# Engineering a nanobody against a Streptomyces hemerythrin-like protein

An aspartate projects from a helix of the target, a hemerythrin-like domain-containing protein from Streptomyces, and the starting nanobody gathers hydrogen bonds around it. Nearby lies a patch of leucines and alanines, bordered by further charged residues. All structures and binding effects described here are inferred by computation, not observed in experiments.

Target sequence, possibly a single domain of the protein: MSPEDEATAHLLVTAAFHDAAARADEQGDPSIGDFSRAVLRQFEEHQHLEGALYAVVMRYAQEHASPEDVAALRRWMGEVTGS

Starting nanobody: QVQLQESGGGLVQAGGSLRLSCAASGNTSSINVMGWYRQAPGKERELVASIFGRSYPNYADSVKGRFTISRDNAKNTVYLQMNSLKPEDTAVYYCAANERRRSFLSFRNPDRVDYWGQGTQVTVSS

Backbone model:
Amino acid sequence: MSPEDEATAHLLVTAAFHDAAARADEQGDPSIGDFSRAVLRQFEEHQHLEGALYAVVMRYAQEHASPEDVAALRRWMGEVTGS
Amino acid sequence: QVQLQESGGGLVQAGGSLRLSCAASGNTSSINVMGWYRQAPGKERELVASIFGRSYPNYADSVKGRFTISRDNAKNTVYLQMNSLKPEDTAVYYCAANERRRSFLSFRNPDRVDYWGQGTQVTVSS
Repeated sequence: MSPEDEATAHLLVTAAFHDAAARADEQGDPSIGDFSRAVLRQFEEHQHLEGALYAVVMRYAQEHASPEDVAALRRWMGEVTGS
Repeated sequence: QVQLQESGGGLVQAGGSLRLSCAASGNTSSINVMGWYRQAPGKERELVASIFGRSYPNYADSVKGRFTISRDNAKNTVYLQMNSLKPEDTAVYYCAANERRRSFLSFRNPDRVDYWGQGTQVTVSS
């Protein structure tokens, strides 16, 4: 696994849920905010992301990241899931 | 097509605080990372802090816990709150930004930064 792909993927996972929490707080949605922070804590502490949440990170990356970084994220997801 | 205007620099005693501001104007919709570099006399520019996407921050180890980067989305303005300042923080601080077309890793290399501000001097006396 490329160290650069891993660094890119870790940044995008953490950015996605950090921004989701911030957005939820702005919109007054404590349920989504608390969920997003719990996902971030689990990922930061245990390097684990539930498989159902990969699509959330990919959508975030497609909105905010370069095509090169989206490709790096896609490679990382394939490595960590065995795909 | 993007202009960056820094403000807030100055002279402060060690242990003091300053808040830098960077207002972005022009075609800002393509910008996905903004942040601050600094350059001390005789040294290379170094990345201090950045915001990726909407609000996600990152910091150099030397400033973690003392500096806070934030963004006012309504004003296209990024702030650097600098607390517990030390003489080694003395530098010209530059606002920087990259377009979404570049990998965010490019922002770590000053030669791959798309836009620079003019810089604002921060001087920390002992």

Residues are numbered sequentially along each chain, not by an antibody scheme. The aspartate is target D19, held by the nanobody's CDR2 loop, while CDR3 reaches target S66 and D69 and CDR1 meets target H64. All mutations are in the nanobody. Each mutant is made from, and compared with, the baseline, meaning the best design so far.

## Mutant 1: R54W

R54 in CDR2 lies against target D19 and donates a backbone hydrogen bond to it. Its side chain forms a salt bridge with target E26 but also sits near the positive charge of target R23.

With tryptophan here, predicted affinity rises. W54 keeps the D19 contacts and rests against R23. The salt bridge is gone, so relief of the repulsion between the arginines probably outweighs its loss. R54W enters the baseline.

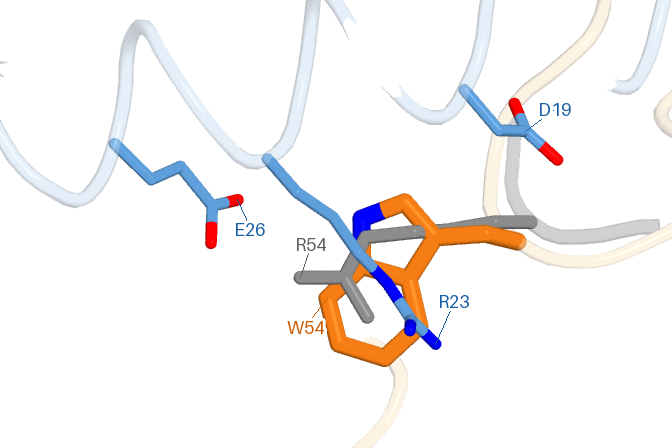
R54W beside target D19, R23 and E26, with the old side chain in gray, the new one in orange and target residues in blue. In every panel, a dashed line is a polar contact in that particular model; the text follows the consensus of the predictions, so the two can differ.

## Mutant 2: S55E + F104P

S55 in CDR2 hydrogen-bonds to target D19 through both backbone and side chain. F104 in CDR3 touches target L11, and its backbone bonds to target D69.

The pair is predicted to be severely damaging, and the nanobody adopts a different pose. E55 finds no lasting contact, while P104 lies against target L11, T14 and A15. Glutamate may be repelled by D19, and proline lacks the amide hydrogen needed to bond to D69. Either could be responsible, and neither is kept.

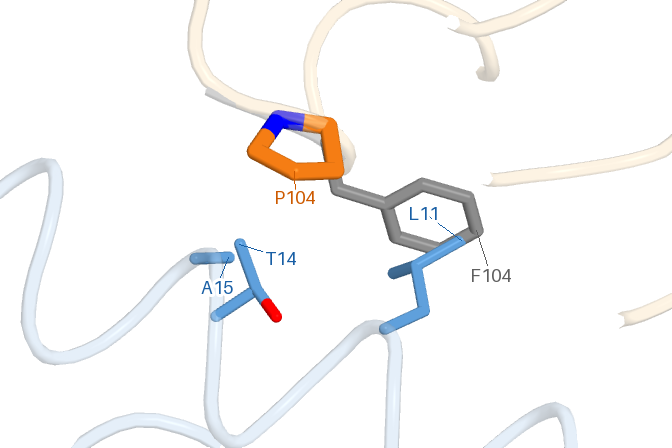
F104P with target L11, T14 and A15, the old binder superimposed on the new pose.

## Mutant 3: G53N

G53 in CDR2 only grazes target D19, Y60 and H64.

Asparagine makes a much poorer predicted binder, even though N53 presses against Y60 and H64 and hydrogen-bonds to both. A few contacts appear elsewhere, but the neighboring nanobody residue F52 loses target L12, A15 and Y60. A side chain at position 53 seems to push F52 off its hydrophobic seat, a cost that new hydrogen bonds do not repay. Glycine stays.

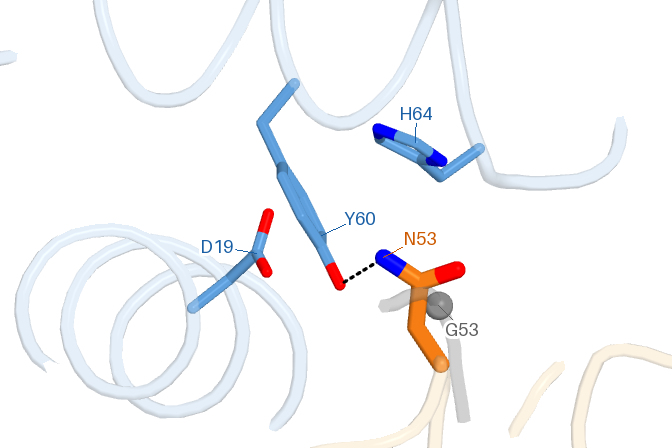
G53N with target D19, Y60 and H64.

## Mutant 4: W54R + S55G

W54 rests against target D19 and R23. Both it and S55 bond to D19 through their backbones, and the serine hydroxyl adds to that hold.

The modelled interaction gets far weaker. R54 forms salt bridges with target D19 and E26 but again faces R23, and G55 merely brushes target H18. Neither position retains its backbone bond to D19, and nanobody F52 again loses L12, A15 and Y60. Arginine is already the less favored residue at 54, and a flexible glycine may loosen the loop further, although its share is not isolated. The baseline is unchanged.

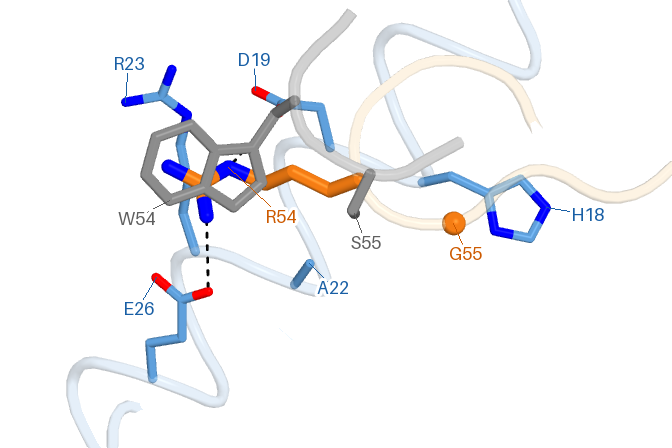
W54R + S55G with target H18, D19, A22, R23 and E26.

## Mutant 5: S103E

S103 in CDR3 forms a hydrogen bond with target D69.

Predicted affinity falls steeply with glutamate. E103 lies against target E68 and D69, so a hydrogen bond gives way to an encounter between negative charges. Nanobody F104 picks up target L12 and Y60 as F52 loses them, suggesting that the repulsion unsettles packing well beyond the mutated residue. Serine is retained.

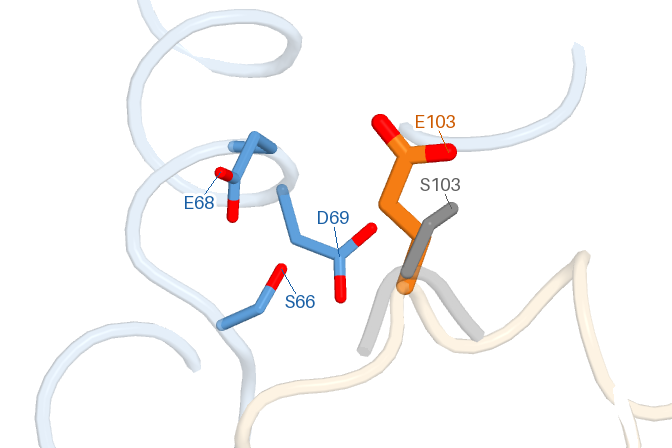
S103E with target S66, E68 and D69.

## Mutant 6: F104L

The ring of F104 contacts target L11, while its backbone bonds to target D69.

Leucine is predicted to be advantageous. L104 preserves the backbone bond and nestles against target L12 and D69. Nanobody S103 now reaches target E68 and nanobody L105 reaches target E4, although F52 gives up target A65. The smaller, branched side chain plausibly lets CDR3 settle more comfortably while keeping the contact hydrophobic. F104L joins R54W in the baseline.

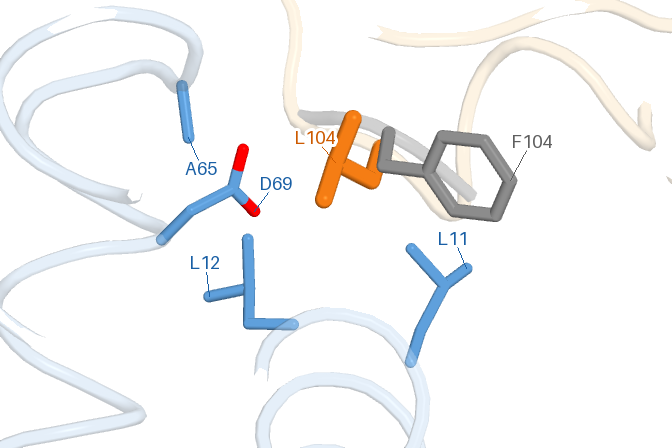
F104L with target L11, L12, A65 and D69.

## Mutant 7: P57Y

P57 in CDR2 sits against target H18.

Tyrosine is predicted to diminish binding. Despite its greater size, Y57 makes no persistent contact with the target. Proline probably offers a compact surface at the right distance from the histidine, and its rigidity may also help shape the loop. P57 remains.

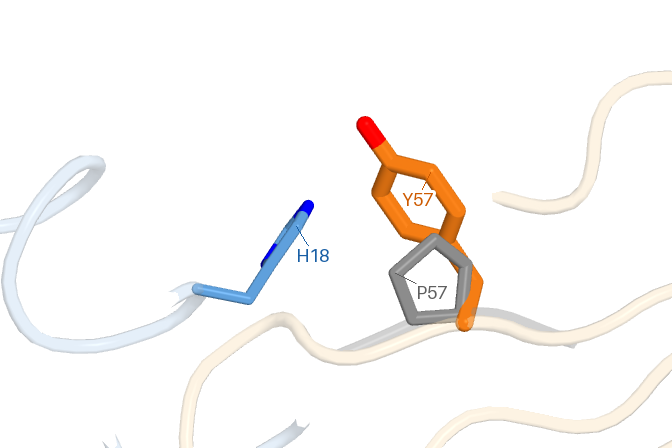
P57Y with target H18.

## Mutant 8: S55L

S55 engages target D19 with both its hydroxyl and its backbone.

Leucine is predicted to be tolerated, leaving binding about the same. L55 loses the side-chain hydrogen bond but keeps the backbone one, and nanobody Y56 gains a bond to target T14. The hydroxyl therefore looks dispensable. Both earlier mutants at this position lost the backbone bond, which may be the more important feature. With no clear gain, the baseline keeps serine.

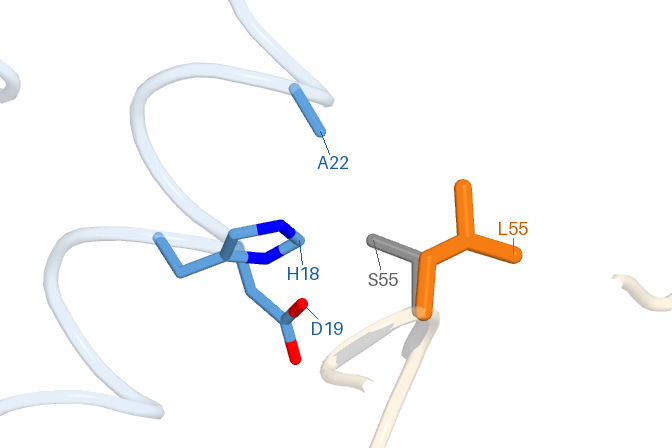
S55L with target H18, D19 and A22.

## Mutant 9: N32S

N32 in CDR1 hydrogen-bonds to the backbone of target H64.

Predicted affinity holds roughly steady. The shorter S32 only skims H64, so the asparagine's bond appears to add little, perhaps because water can serve equally well as a partner. The mutation is not adopted here.

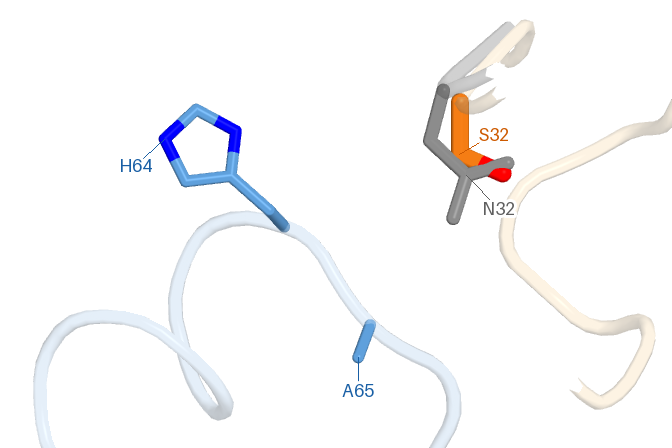
N32S with target H64 and A65.

## Mutant 10: W54R + S103V

In the current baseline, W54 spreads across target D19, A22, R23 and E26, and S103 touches target E68.

This mutant is a far poorer predicted binder, and its position on the target is too uncertain for contacts to be read. Arginine would restore a positive charge near R23, and valine would remove a hydroxyl beside the acidic E68 and D69. These explanations rest on chemistry alone, and the effect of valine cannot be separated out. Both mutations are discarded.

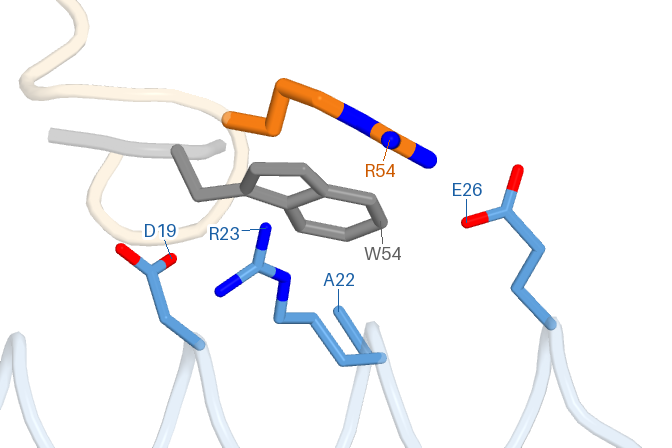
W54R with target D19, A22, R23 and E26, the mutant superimposed on the earlier design's pose.

## Mutant 11: W54V

W54 covers the target helix from D19 to E26, with its backbone bonded to D19.

The modelled interaction is about as strong with valine. V54 keeps its packing and backbone bond at D19 but no longer reaches A22, R23 or E26. The broad ring thus seems unnecessary, supporting the idea that R54W helps mainly by removing a charge near R23. Tryptophan stays in the baseline.

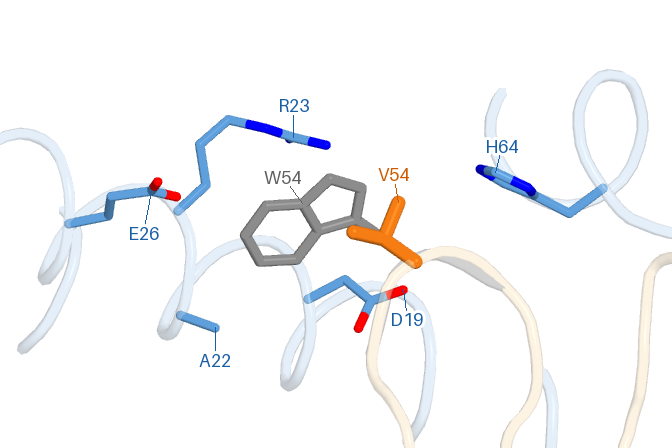
W54V with target D19, A22, R23, E26 and H64.

## Mutant 12: R100V + R102P

R100 in CDR3 hydrogen-bonds to the backbone of target Q62 and A65, lies along H64 and A65, and pairs backbone to backbone with S66. R102 makes only glancing contact with target S66 and D69.

Together, the mutations are predicted to be damaging. V100 touches A65 and S66 but makes none of the arginine's hydrogen bonds. P102 gains a backbone bond to S66 and contact with target E68, which nanobody S103 loses. The missing R100 bonds are a plausible cause, though a stiffer loop or the loss of positive charge near acidic residues could also contribute. Both arginines remain.

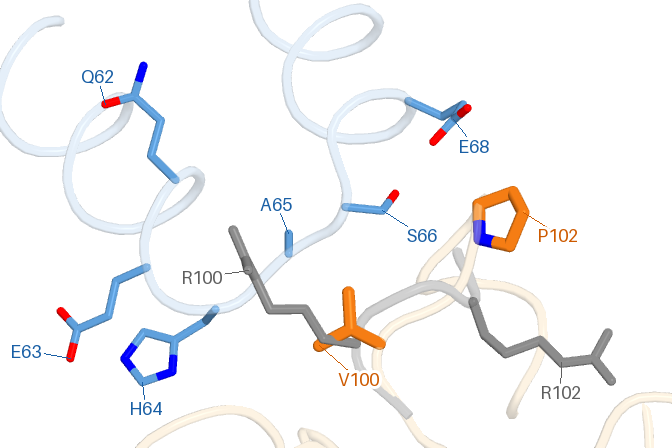
R100V + R102P with target Q62, E63, H64, A65, S66 and E68.

## Mutant 13: G53K

With no side chain, G53 makes only faint contact with target D19, Y60 and H64.

Lysine lowers predicted affinity. K53 leans on H64 and forms no salt bridge with D19. Meanwhile, nanobody W54 and S55 lose their backbone bonds to D19, and W54 leaves target R23. Asparagine and lysine disturb different neighbors, but both results suggest that CDR2 needs glycine here to lie close to the target. G53 is kept.

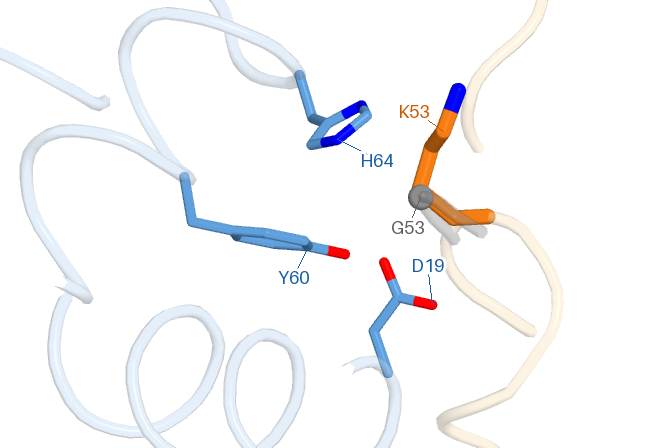
G53K with target D19, Y60 and H64.

## Mutant 14: N32S + L105W

N32 bonds to the backbone of target H64, and L105 in CDR3 touches target E4 and A7.

The combination is predicted to boost binding. W105 lies across target A7, T8 and L11 and hydrogen-bonds to T8, while S32 again just skims H64. Nanobody F52 regains target A65, and S103 trades its E68 contact for a bond to target D69. Because N32S alone made little difference on this same baseline, the gain most likely comes from tryptophan, whose ring covers nonpolar surface and carries a hydrogen-bond donor. Both mutations enter the baseline.

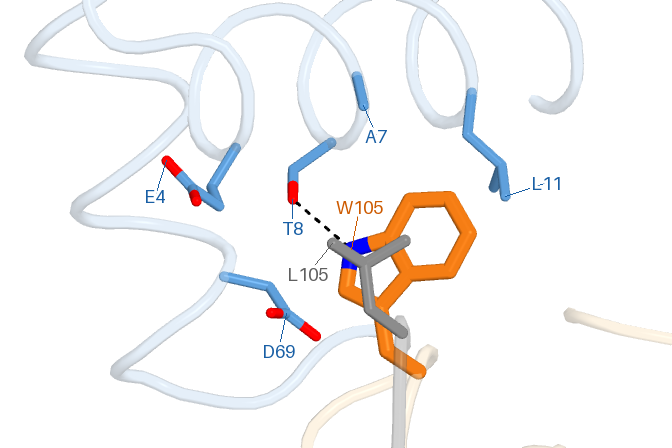
L105W with target E4, A7, T8, L11 and D69.

## Mutant 15: Y56V

Y56 in CDR2 stretches along target L11, T14, A15 and H18, and its backbone bonds to target D19.

With valine, the modelled interaction weakens sharply. V56 reaches only A15 and H18 and loses the bond to D19. A new hydrogen bond from nanobody S55 to H18 does not compensate. Valine appears too short to span these turns of the helix, so tyrosine stays.

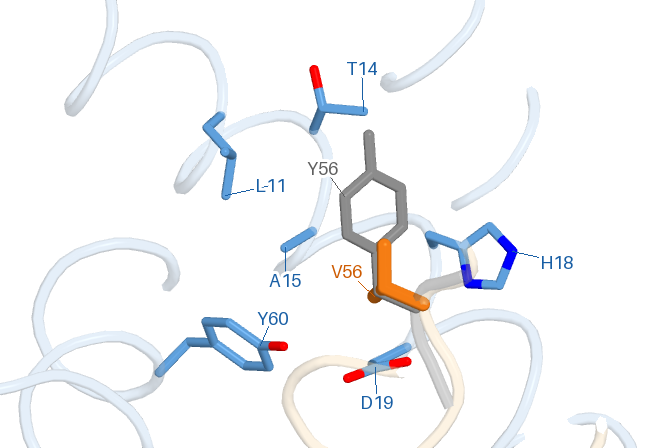
Y56V with target L11, T14, A15, H18, D19 and Y60.

## Mutant 16: F52T

F52 in CDR2 sits among target L11, L12, A15, Y60, H64 and A65.

Threonine is predicted to be highly damaging. T52 has only marginal contact with target D19 and Y60. The small, polar side chain presumably leaves the hydrophobic center of the site unfilled, which agrees with the large predicted losses in earlier mutants that displaced F52. Phenylalanine is retained.

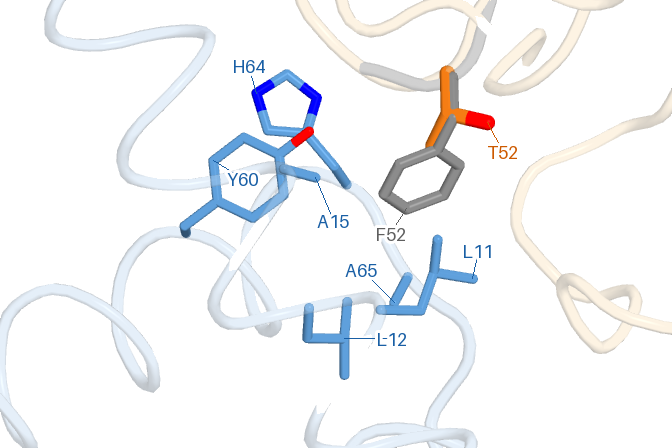
F52T with target L11, L12, A15, Y60, H64 and A65.

## The resulting design

The best design is mutant 14, carrying N32S, R54W, F104L and L105W. It is a far better predicted binder than the starting nanobody, and its interface is modelled with confidence.

Final nanobody: QVQLQESGGGLVQAGGSLRLSCAASGNTSSISVMGWYRQAPGKERELVASIFGWSYPNYADSVKGRFTISRDNAKNTVYLQMNSLKPEDTAVYYCAANERRRSLWSFRNPDRVDYWGQGTQVTVSS

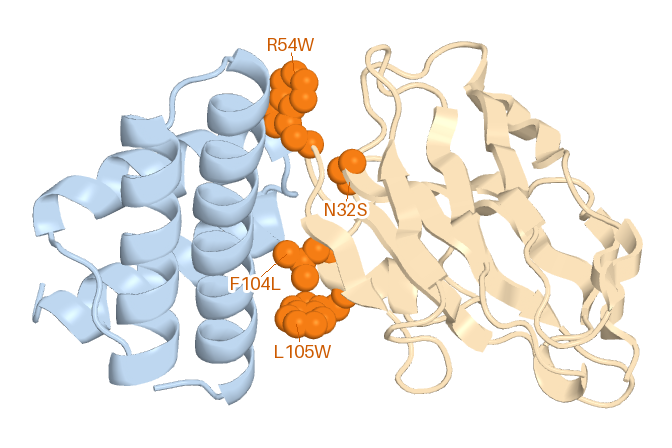
The final complex, with the target in pale blue, the nanobody in pale orange and the side chains that differ from the start as orange spheres.

## What this target wants from a binder

The predictions favor hydrophobic coverage of the surface around target L11, L12 and A15. Nanobody F52 fills its center, Y56 extends along the helix, and P57 meets target H18. Small replacements at 52 or 56 are strongly disfavored. Size must nevertheless suit the location: leucine is preferred to phenylalanine at 104, whereas tryptophan appears better than leucine at 105, beside target A7 and T8.

Around this core, the models favor backbone hydrogen bonds from nanobody positions 54 to 56 to target D19, and from 104 to target D69. Glycine at 53 seems to allow the necessary close approach. Position 54 does best uncharged, with either tryptophan or valine, and positions 32 and 55 allow some variation. In CDR3, the predictions support keeping serine at 103 and, less certainly, arginine at 100.

The features to avoid are a side chain at 53, a positive charge facing target R23, a negative charge beside target E68 and D69, and any new contact won by displacing F52 or loosening the backbone's hold on D19.